Designing a nanobody against a bacterial peptidase domain

A surface that mixes charged and oily groups poses a problem for any binder: it must cover the hydrocarbon without stranding the charges away from water or a partner. This site, on a peptidase S24/S26A/S26B/S26C domain-containing protein from Micromonosporaceae, combined hydrophobic strands, scattered charges and an acidic loop. All structures and outcomes here were computed, and none was measured.

Target sequence: MTIPADQDPDDELALPEALVGHGTLFALTVRGDSMIGAAIRDGDIVVVRRQQTADSGDIVAALVDGETTVAGYRVRDGRAELVPRNPAYDAIPGEGAEILGKVVSVVRRI

Starting nanobody: QVQLVESGGGLVQVGGSLRLSCVVSGSTSNILFVGWYRQAPGKRREMVADILGTSEPEYAGSVKGRFTISRDNAKKTSYLQMNNVKPEDTGVYYCRLILRKLYWGQGTQVTVSS

In silico complex, binder last:
């Protein structure tokens, strides 16, 4: 199973389905440290299952202000929030964010 | 500076065909997502077709079987082939791209006449 990565147009990841599951998958390279509390670090690759909704507690890839962002997803008092997994970062209102999908795996080259 | 240039819009007869193009310049990054959206007067912008990663294209039900989205990665170009057009296909068609950031084209008008 091959999943396109966003770092090089010709790059693809070969990952077993048992690891990533099925569905429409894509990969993003994480920049920065906003998710270190979830053990997702700068340079990690997150495998994302395409979907337009998420449940509270999921980690999602989303568009926020026109930029791709990886964050926790939380619903509180009927309102969605994007929650970085790093206390140095504030929660982001979920209104206007577009969910691209749910993170289902993290891949790191050591 | 990423630029999107849409072309191929215009007047087309009911039942005819038209091919829209969206050319990306100013970036060497891979394209995560390419999509075509349309907006008729007084309506919300709606998805027509998209490709995410290397997945099979997805289509709005109203165009499935009539429209085909494709892309040429070497030319950084997305195409929307519109066949058997209907009056309800009239609207401004926008190219939507995600590299790291979201980009929209300025739109190209498609007018279907009887």
């Amino acid at each position: 199973m091959t999943i396109p990565a966003d770092q090089d147009p010709d790059d693809e990841l070969a990952l077993p389905e048992a690891l990533v599951g099925h569905g429409t998958l894509f990969a993003l390279t994480v920049r920065g440290d906003s998710m270190i509390g979830a053990a997702i670090r700068d340079g990690d690759i997150v495998v994302v299952r395409r979907q337009q909704t998420a449940d509270s507690g999921d980690i999602v890839a989303a568009l926020v202000d026109g930029e791709t962002t990886v964050a926790g997803y939380r619903v509180r008092d009927g309102r969605a929030e994007l929650v970085p997994r790093n206390p140095a970062y504030d929660a982001i209102p979920g209104e206007g964010a577009e969910i691209l999908g749910k993170v289902v795996s993290v891949v790191r080259r050591i | 500076q990423v630029q999107l240039v849409e072309s191929g819009g215009g007047l087309v007869q009911v039942g005819g065909s038209l091919r829209l193009s969206c050319v990306v310049s100013g970036s060497t990054s891979n394209i995560l997502f390419v999509g075509w959206y349309r907006q008729a007067p007084g309506k919300r912008r709606e998805m027509v077709a998209d490709i995410l990663g290397t997945s099979e294209p997805e289509y709005a039900g109203s165009v499935k079987g009539r429209f085909t989205i494709s892309r040429d990665n070497a030319k950084k170009t997305s195409y929307l082939q519109m066949n058997n057009v209907k009056p309800e296909d009239t609207g401004v068609y926008y190219c939507r791209l995600i590299l790291r950031k979201l980009y929209w084209g300025q739109g190209t008008q498609v007018t279907v006449s009887s």

Residues are numbered sequentially along each chain, without an antibody numbering scheme. Every swap was made in the binder, and each variant was built from and compared with the current lead, the best design up to that point.

Variant 1. D50Y and R100F replaced charged residues with aromatic ones. In CDR2, Asp50 had formed a salt bridge with target Arg50. In CDR3, Arg100 had lain against the like-charged target Arg31 and hydrogen-bonded through the backbone with target Thr68. Predicted binding was weaker, and no reliable pose emerged. Losing the salt bridge may have outweighed any relief of repulsion, although the swaps were not tested separately.

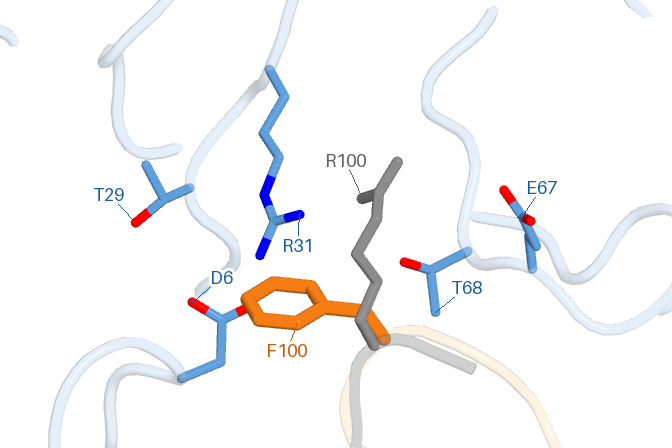
R100F overlaid on the earlier pose near target Arg31, Glu67 and Thr68, with the old side chain gray, the new one orange and target residues blue. Here and below, any dashes link polar atoms that lie close in one sampled model; some don't hold up in repeat predictions, and the text doesn't count them.

Variant 2. N30Y and L32M in CDR1 accompanied R96H in CDR3. Asn30 had touched target Asp8 and Pro9, Leu32 had rested on target Phe26 and Leu28, and Arg96 had paired with target Glu98. The combination ranked lower, with its placement uncertain. Histidine is shorter than arginine and mostly neutral, so a lost ion pair was one plausible cause.

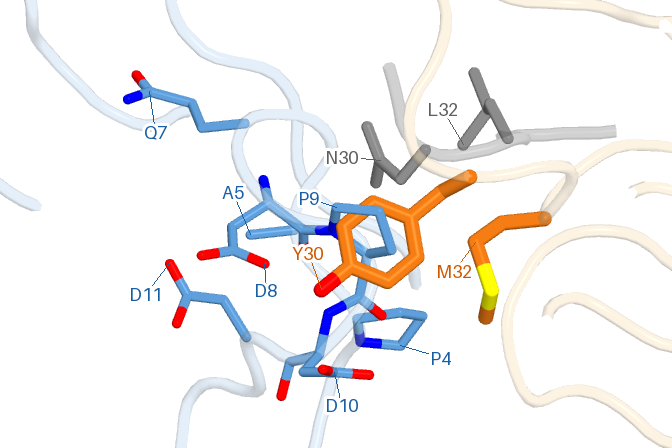
N30Y and L32M overlaid on the earlier pose beside target Pro4, Ala5 and Gln7 through Asp11.

Variant 3. S29Y, F33Y and L52T each introduced a hydroxyl-bearing side chain. Ser29 had lacked a steady partner, Phe33 had grazed target Arg50, and Leu52 had packed against target Phe26 and Arg50. These swaps were computed to be unfavorable and left the docking unresolved. Threonine, smaller and more polar than leucine, may have covered the target's phenyl ring poorly.

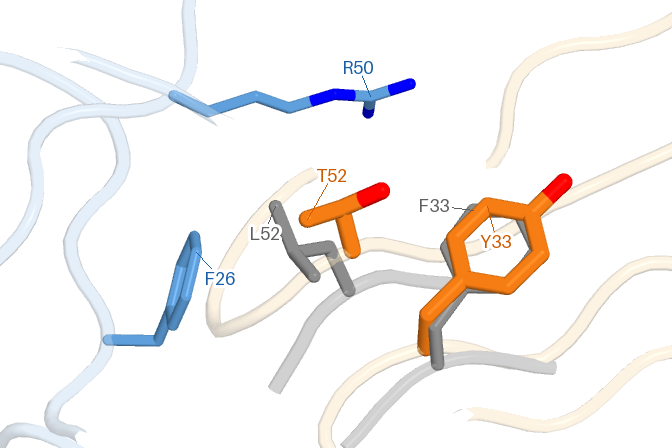
L52T and F33Y with target Phe26 and Arg50.

Variant 4. T28L, L32F and G53Y all added bulk. Thr28 had made no consistent contact, Leu32 had sat on target Phe26 and Leu28, and Gly53 had just reached target Pro4. The set was predicted to impair binding. Crowding by the new rings was possible, but without a dependable pose the cause remained open.

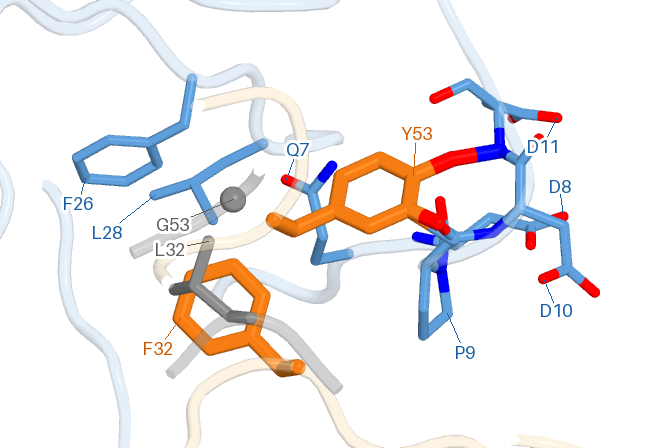
G53Y and L32F with target Gln7 through Asp11, Phe26 and Leu28.

Variant 5. S29K and N30H were combined with S55G. Ser29 had been without a stable contact, Asn30 had met target Asp8 and Pro9, and Ser55 had brushed target Thr24. Predicted binding was stronger, and this variant became the current lead. In a shifted pose, Lys29 and His30 both lay on target Pro9, while Gly55 still barely reached Thr24. Binder Leu32 gained contact with target Pro4 and binder Phe33 with target Phe26, though binder Lys101 lost its packing and salt bridge with target Glu67. Positive charge near the acidic loop and added hydrophobic contact may both have helped, but no single swap could be credited.

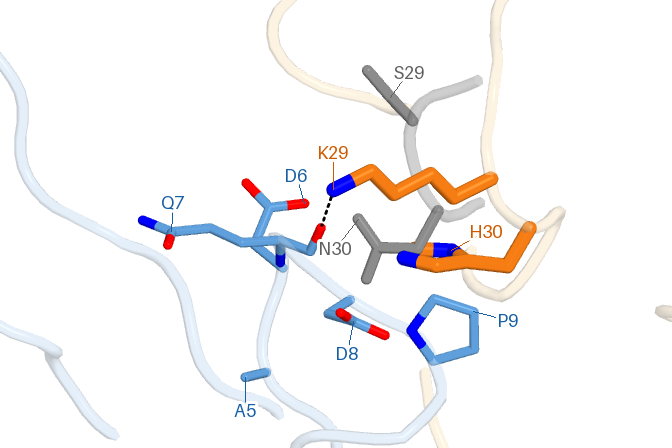
N30H and S29K beside target Ala5, Asp6, Gln7, Asp8 and Pro9.

Variant 6. L52M and L99I kept both positions hydrophobic while changing their shapes. Leu52 had contacted target Phe26 and Arg50, whereas Leu99 had only skimmed target Thr68. The pair ranked far lower and could not be placed with confidence. Flexible methionine may have fitted less well than leucine, or isoleucine's branching near the backbone may have constrained CDR3.

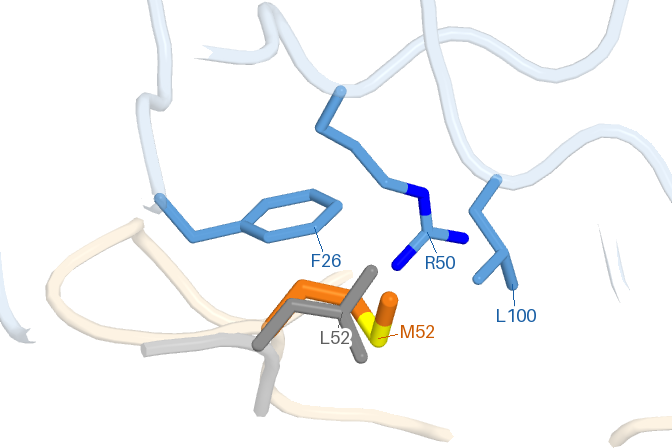
L52M with target Phe26, Arg50 and Leu100.

Variant 7. I98V removed one carbon from a CDR3 side chain that had rested on target Leu63. The swap was expected to reduce affinity, and it yielded no trustworthy pose. In this version of the loop, the shorter valine may have left the hydrophobic contact incomplete.

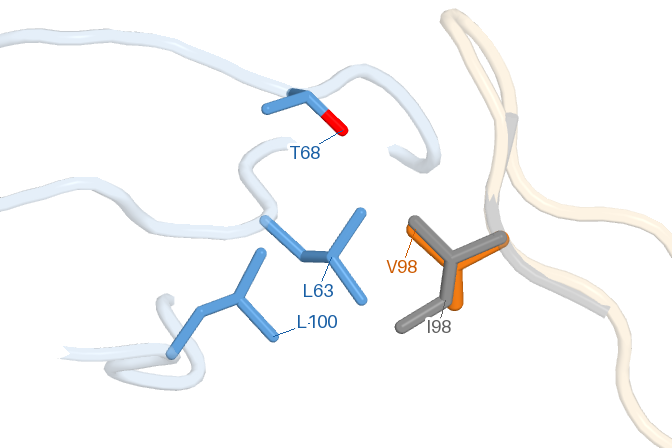
I98V with target Leu63, Thr68 and Leu100.

Variant 8. L52Y, E58Y and L102W introduced large aromatic groups. Leu52 had covered target Phe26 and Arg50, and Glu58 had formed a salt bridge with that arginine. Leu102 had touched target Leu63 and Gly66, sharing a backbone hydrogen bond with the latter. Predicted binding was much weaker, with no convincing arrangement of the chains. The lost charge pair and the extra bulk were both plausible liabilities.

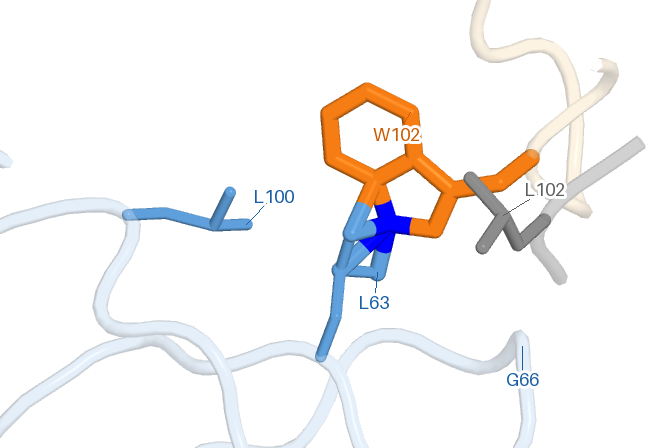
L102W with target Leu63, Gly66 and Leu100.

Variant 9. K29E and G55D added negative charge where Lys29 had met target Pro9 and Gly55 had grazed target Thr24. Together they were computed to be strongly unfavorable, leaving the pose in doubt. Repulsion between binder Glu29 and the aspartate-rich target loop was a reasonable explanation, although Asp55 might also have contributed.

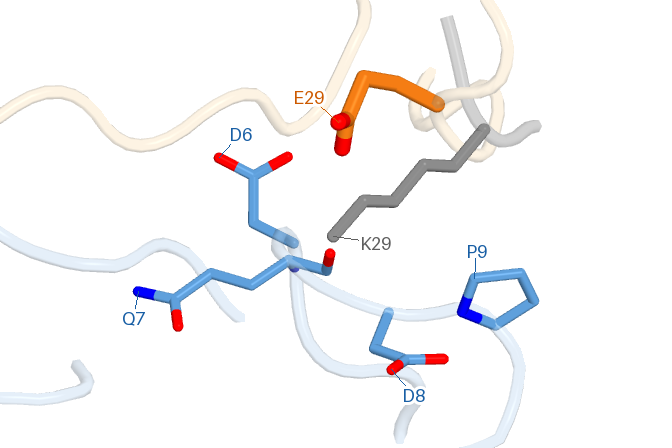
K29E overlaid on the earlier pose near target Asp6, Gln7, Asp8 and Pro9.

Variant 10. F33G removed a ring that had lain on target Phe26, while L102I reshaped the residue beside target Leu63 and Gly66. The variant ranked lower, and its binding geometry was unsettled. Glycine offered nothing to replace the aromatic contact, which may have accounted for part of the decline.

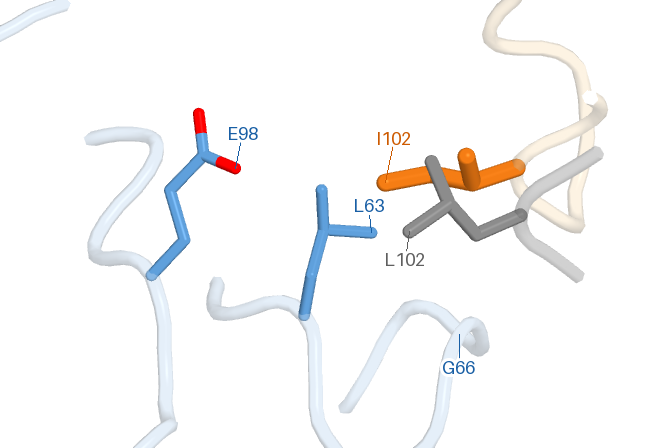
L102I with target Leu63, Gly66 and Glu98.

Variant 11. R96W alone replaced the arginine that had paired with target Glu98. It was predicted to impair binding severely, and no credible pose remained. A bulky, neutral indole cannot balance a carboxylate, so the result suggested a need for a long, positively charged side chain here.

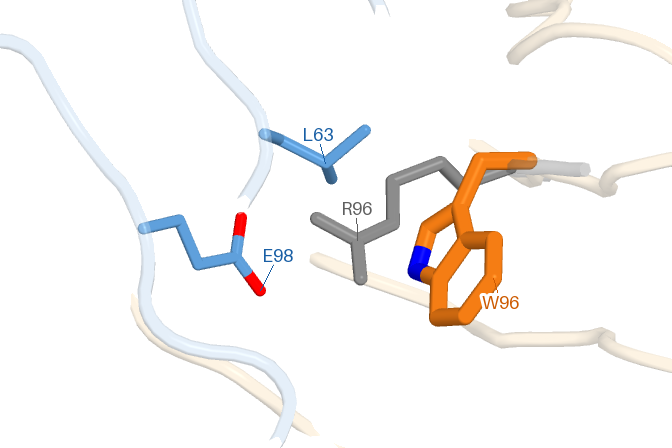
R96W overlaid on the earlier pose near target Leu63 and Glu98.

Variant 12. L32D put a carboxylate in place of the leucine that had leaned on target Pro4. Affinity was expected to fall sharply, and the complex could not be modelled reliably. Aspartate probably paid heavily for shedding water beside a nonpolar surface, with the target's acidic loop also close by.

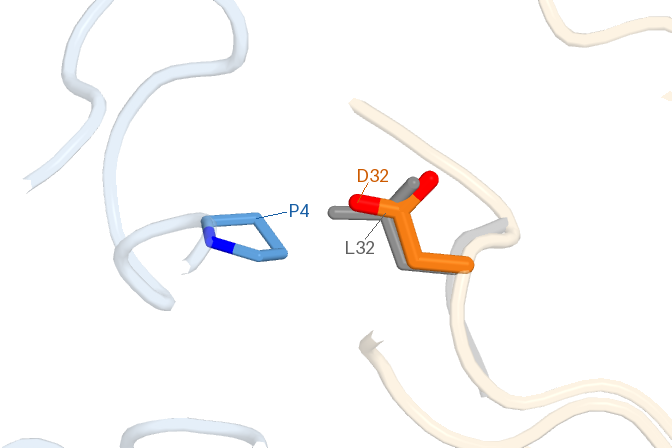
L32D overlaid on the earlier pose beside target Pro4.

Variant 13. L99G removed a CDR3 side chain that had scarcely touched target Thr68. Predicted binding was much stronger, making this the current lead. Gly99 itself remained only marginally in contact with Thr68. Farther away, binder His30 left target Pro9, settled against target Asp8 and gained hydrogen bonding to target Asp11, while binder Thr54 lost contact with target Pro4. Local contacts did not explain the gain. Glycine's small size or backbone freedom may have let the whole binder seat more comfortably.

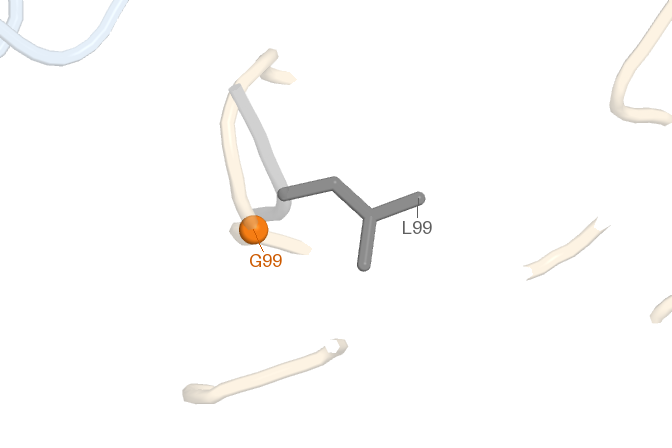
L99G, with no target residue near enough to be drawn.

Variant 14. L32V, G53A and L102F were made together. Leu32 by then contacted target Pro4, Ala5, Phe26 and Leu28, and Gly53 skimmed Pro4. Leu102 lay on target Leu63 and Gly66, with its backbone bonded to Gly66. This variant ranked far lower. Val32 kept the old partners and added target Asp6, Ala53 still barely met Pro4, and Phe102 retained the packing but lost the backbone bond. Binder Leu52 gained contact with target Thr24, and binder Thr54 with target Ile3 and Pro4. However, binder His30 lost its contact with target Gln7 and a hydrogen bond to target Asp11, and binder Glu58 lost its salt bridge to target Arg50. The added packing apparently could not compensate for the missing polar interactions.

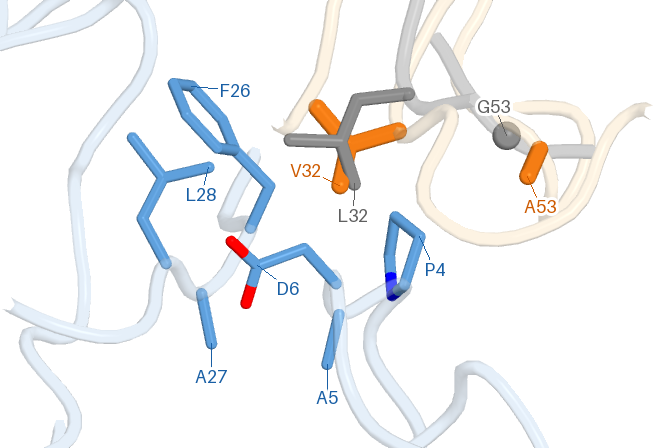
L32V and G53A with target Pro4, Ala5, Asp6, Phe26, Ala27 and Leu28.

Variant 15. I98V was tried again, now with K101Y and next to Gly99. Binder Ile98 had contacted target Leu63 and Leu100, and Lys101 had come to rest against target Glu67 without a salt bridge. The pair was expected to enhance affinity and became the current lead. Val98 kept only the Leu63 contact, Tyr101 packed against Glu67, and binder Arg100 gained a salt bridge to that glutamate. Because I98V alone had been unfavorable earlier, its effect may have depended on the tyrosine or the glycine, or the tyrosine may simply have outweighed its cost.

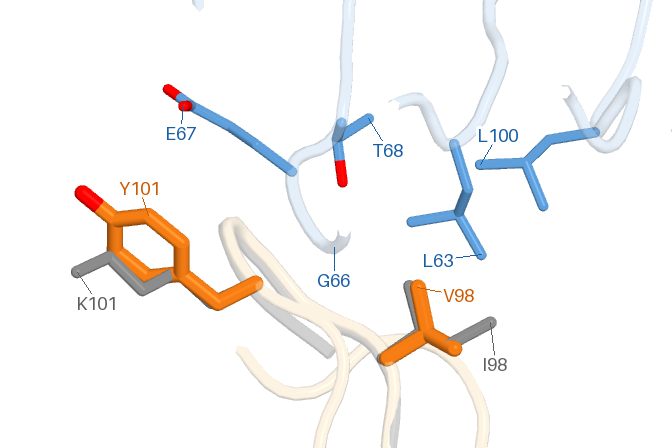
I98V and K101Y with target Leu63, Gly66, Glu67, Thr68 and Leu100.

Variant 16. F33V, R96N and Y101N shortened three side chains. Phe33 had contacted target Phe26 and Arg50, Arg96 had paired with target Glu98, and Tyr101 had lain on target Glu67. The combination was computed to be highly unfavorable and gave no dependable pose. The loss of aromatic surface and of an ion pair could each have contributed.

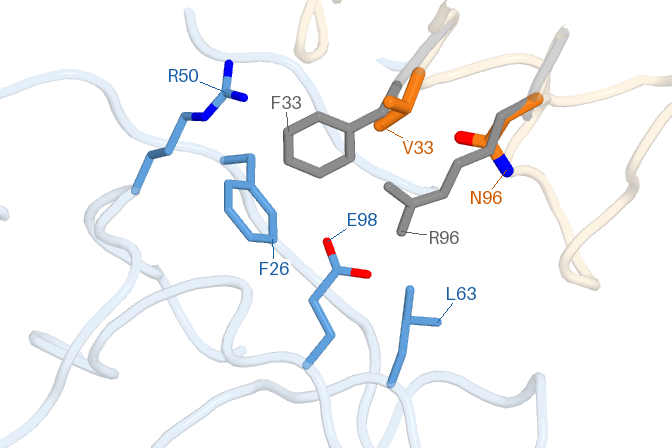
F33V and R96N overlaid on the earlier pose near target Phe26, Arg50, Leu63 and Glu98.

Variant 15 was the best design overall, carrying S29K, N30H, S55G, I98V, L99G and K101Y. It ranked far higher than the starting nanobody, and its interface was predicted with confidence.

Final nanobody: QVQLVESGGGLVQVGGSLRLSCVVSGSTKHILFVGWYRQAPGKRREMVADILGTGEPEYAGSVKGRFTISRDNAKKTSYLQMNNVKPEDTGVYYCRLVGRYLYWGQGTQVTVSS

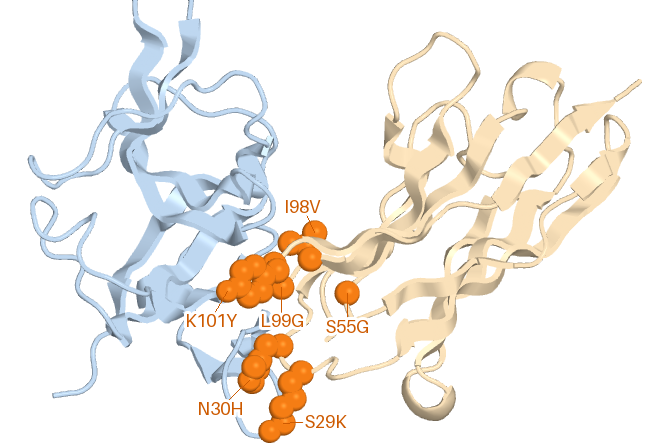
The whole final complex, with the target pale blue, the binder pale orange and side chains that differ from the start shown as orange spheres.

The predictions favored a hydrophobic center surrounded by matched charges. Binder Leu32, Phe33 and Leu52 together covered the patch around target Pro4, Phe26 and Leu28, with leucines and an aromatic ring as the preferred shapes. Binder Asp50 and Glu58 supplied negative charge for target Arg50, and binder Arg96 supplied positive charge for target Glu98. The acidic loop suited a cation and a hydrogen-bonding group: in the final model, binder Lys29 paired with target Asp8 and binder His30 bonded to target Asp11.

In CDR3, the predictions favored an aliphatic residue at position 98 against target Leu63, glycine at 99, and Arg100 and Tyr101 beside target Glu67. Binder residues 99 and 100 hydrogen-bonded through the backbone to target Thr68, as Leu102 did to target Gly66. The clearest things to avoid, each tested alone, were an acid at binder position 32 and tryptophan in place of Arg96. Evidence from combined swaps also argued, less directly, against negative charge at 29, shrinking Phe33, replacing Leu52 or Leu102, and removing the acids that faced target Arg50.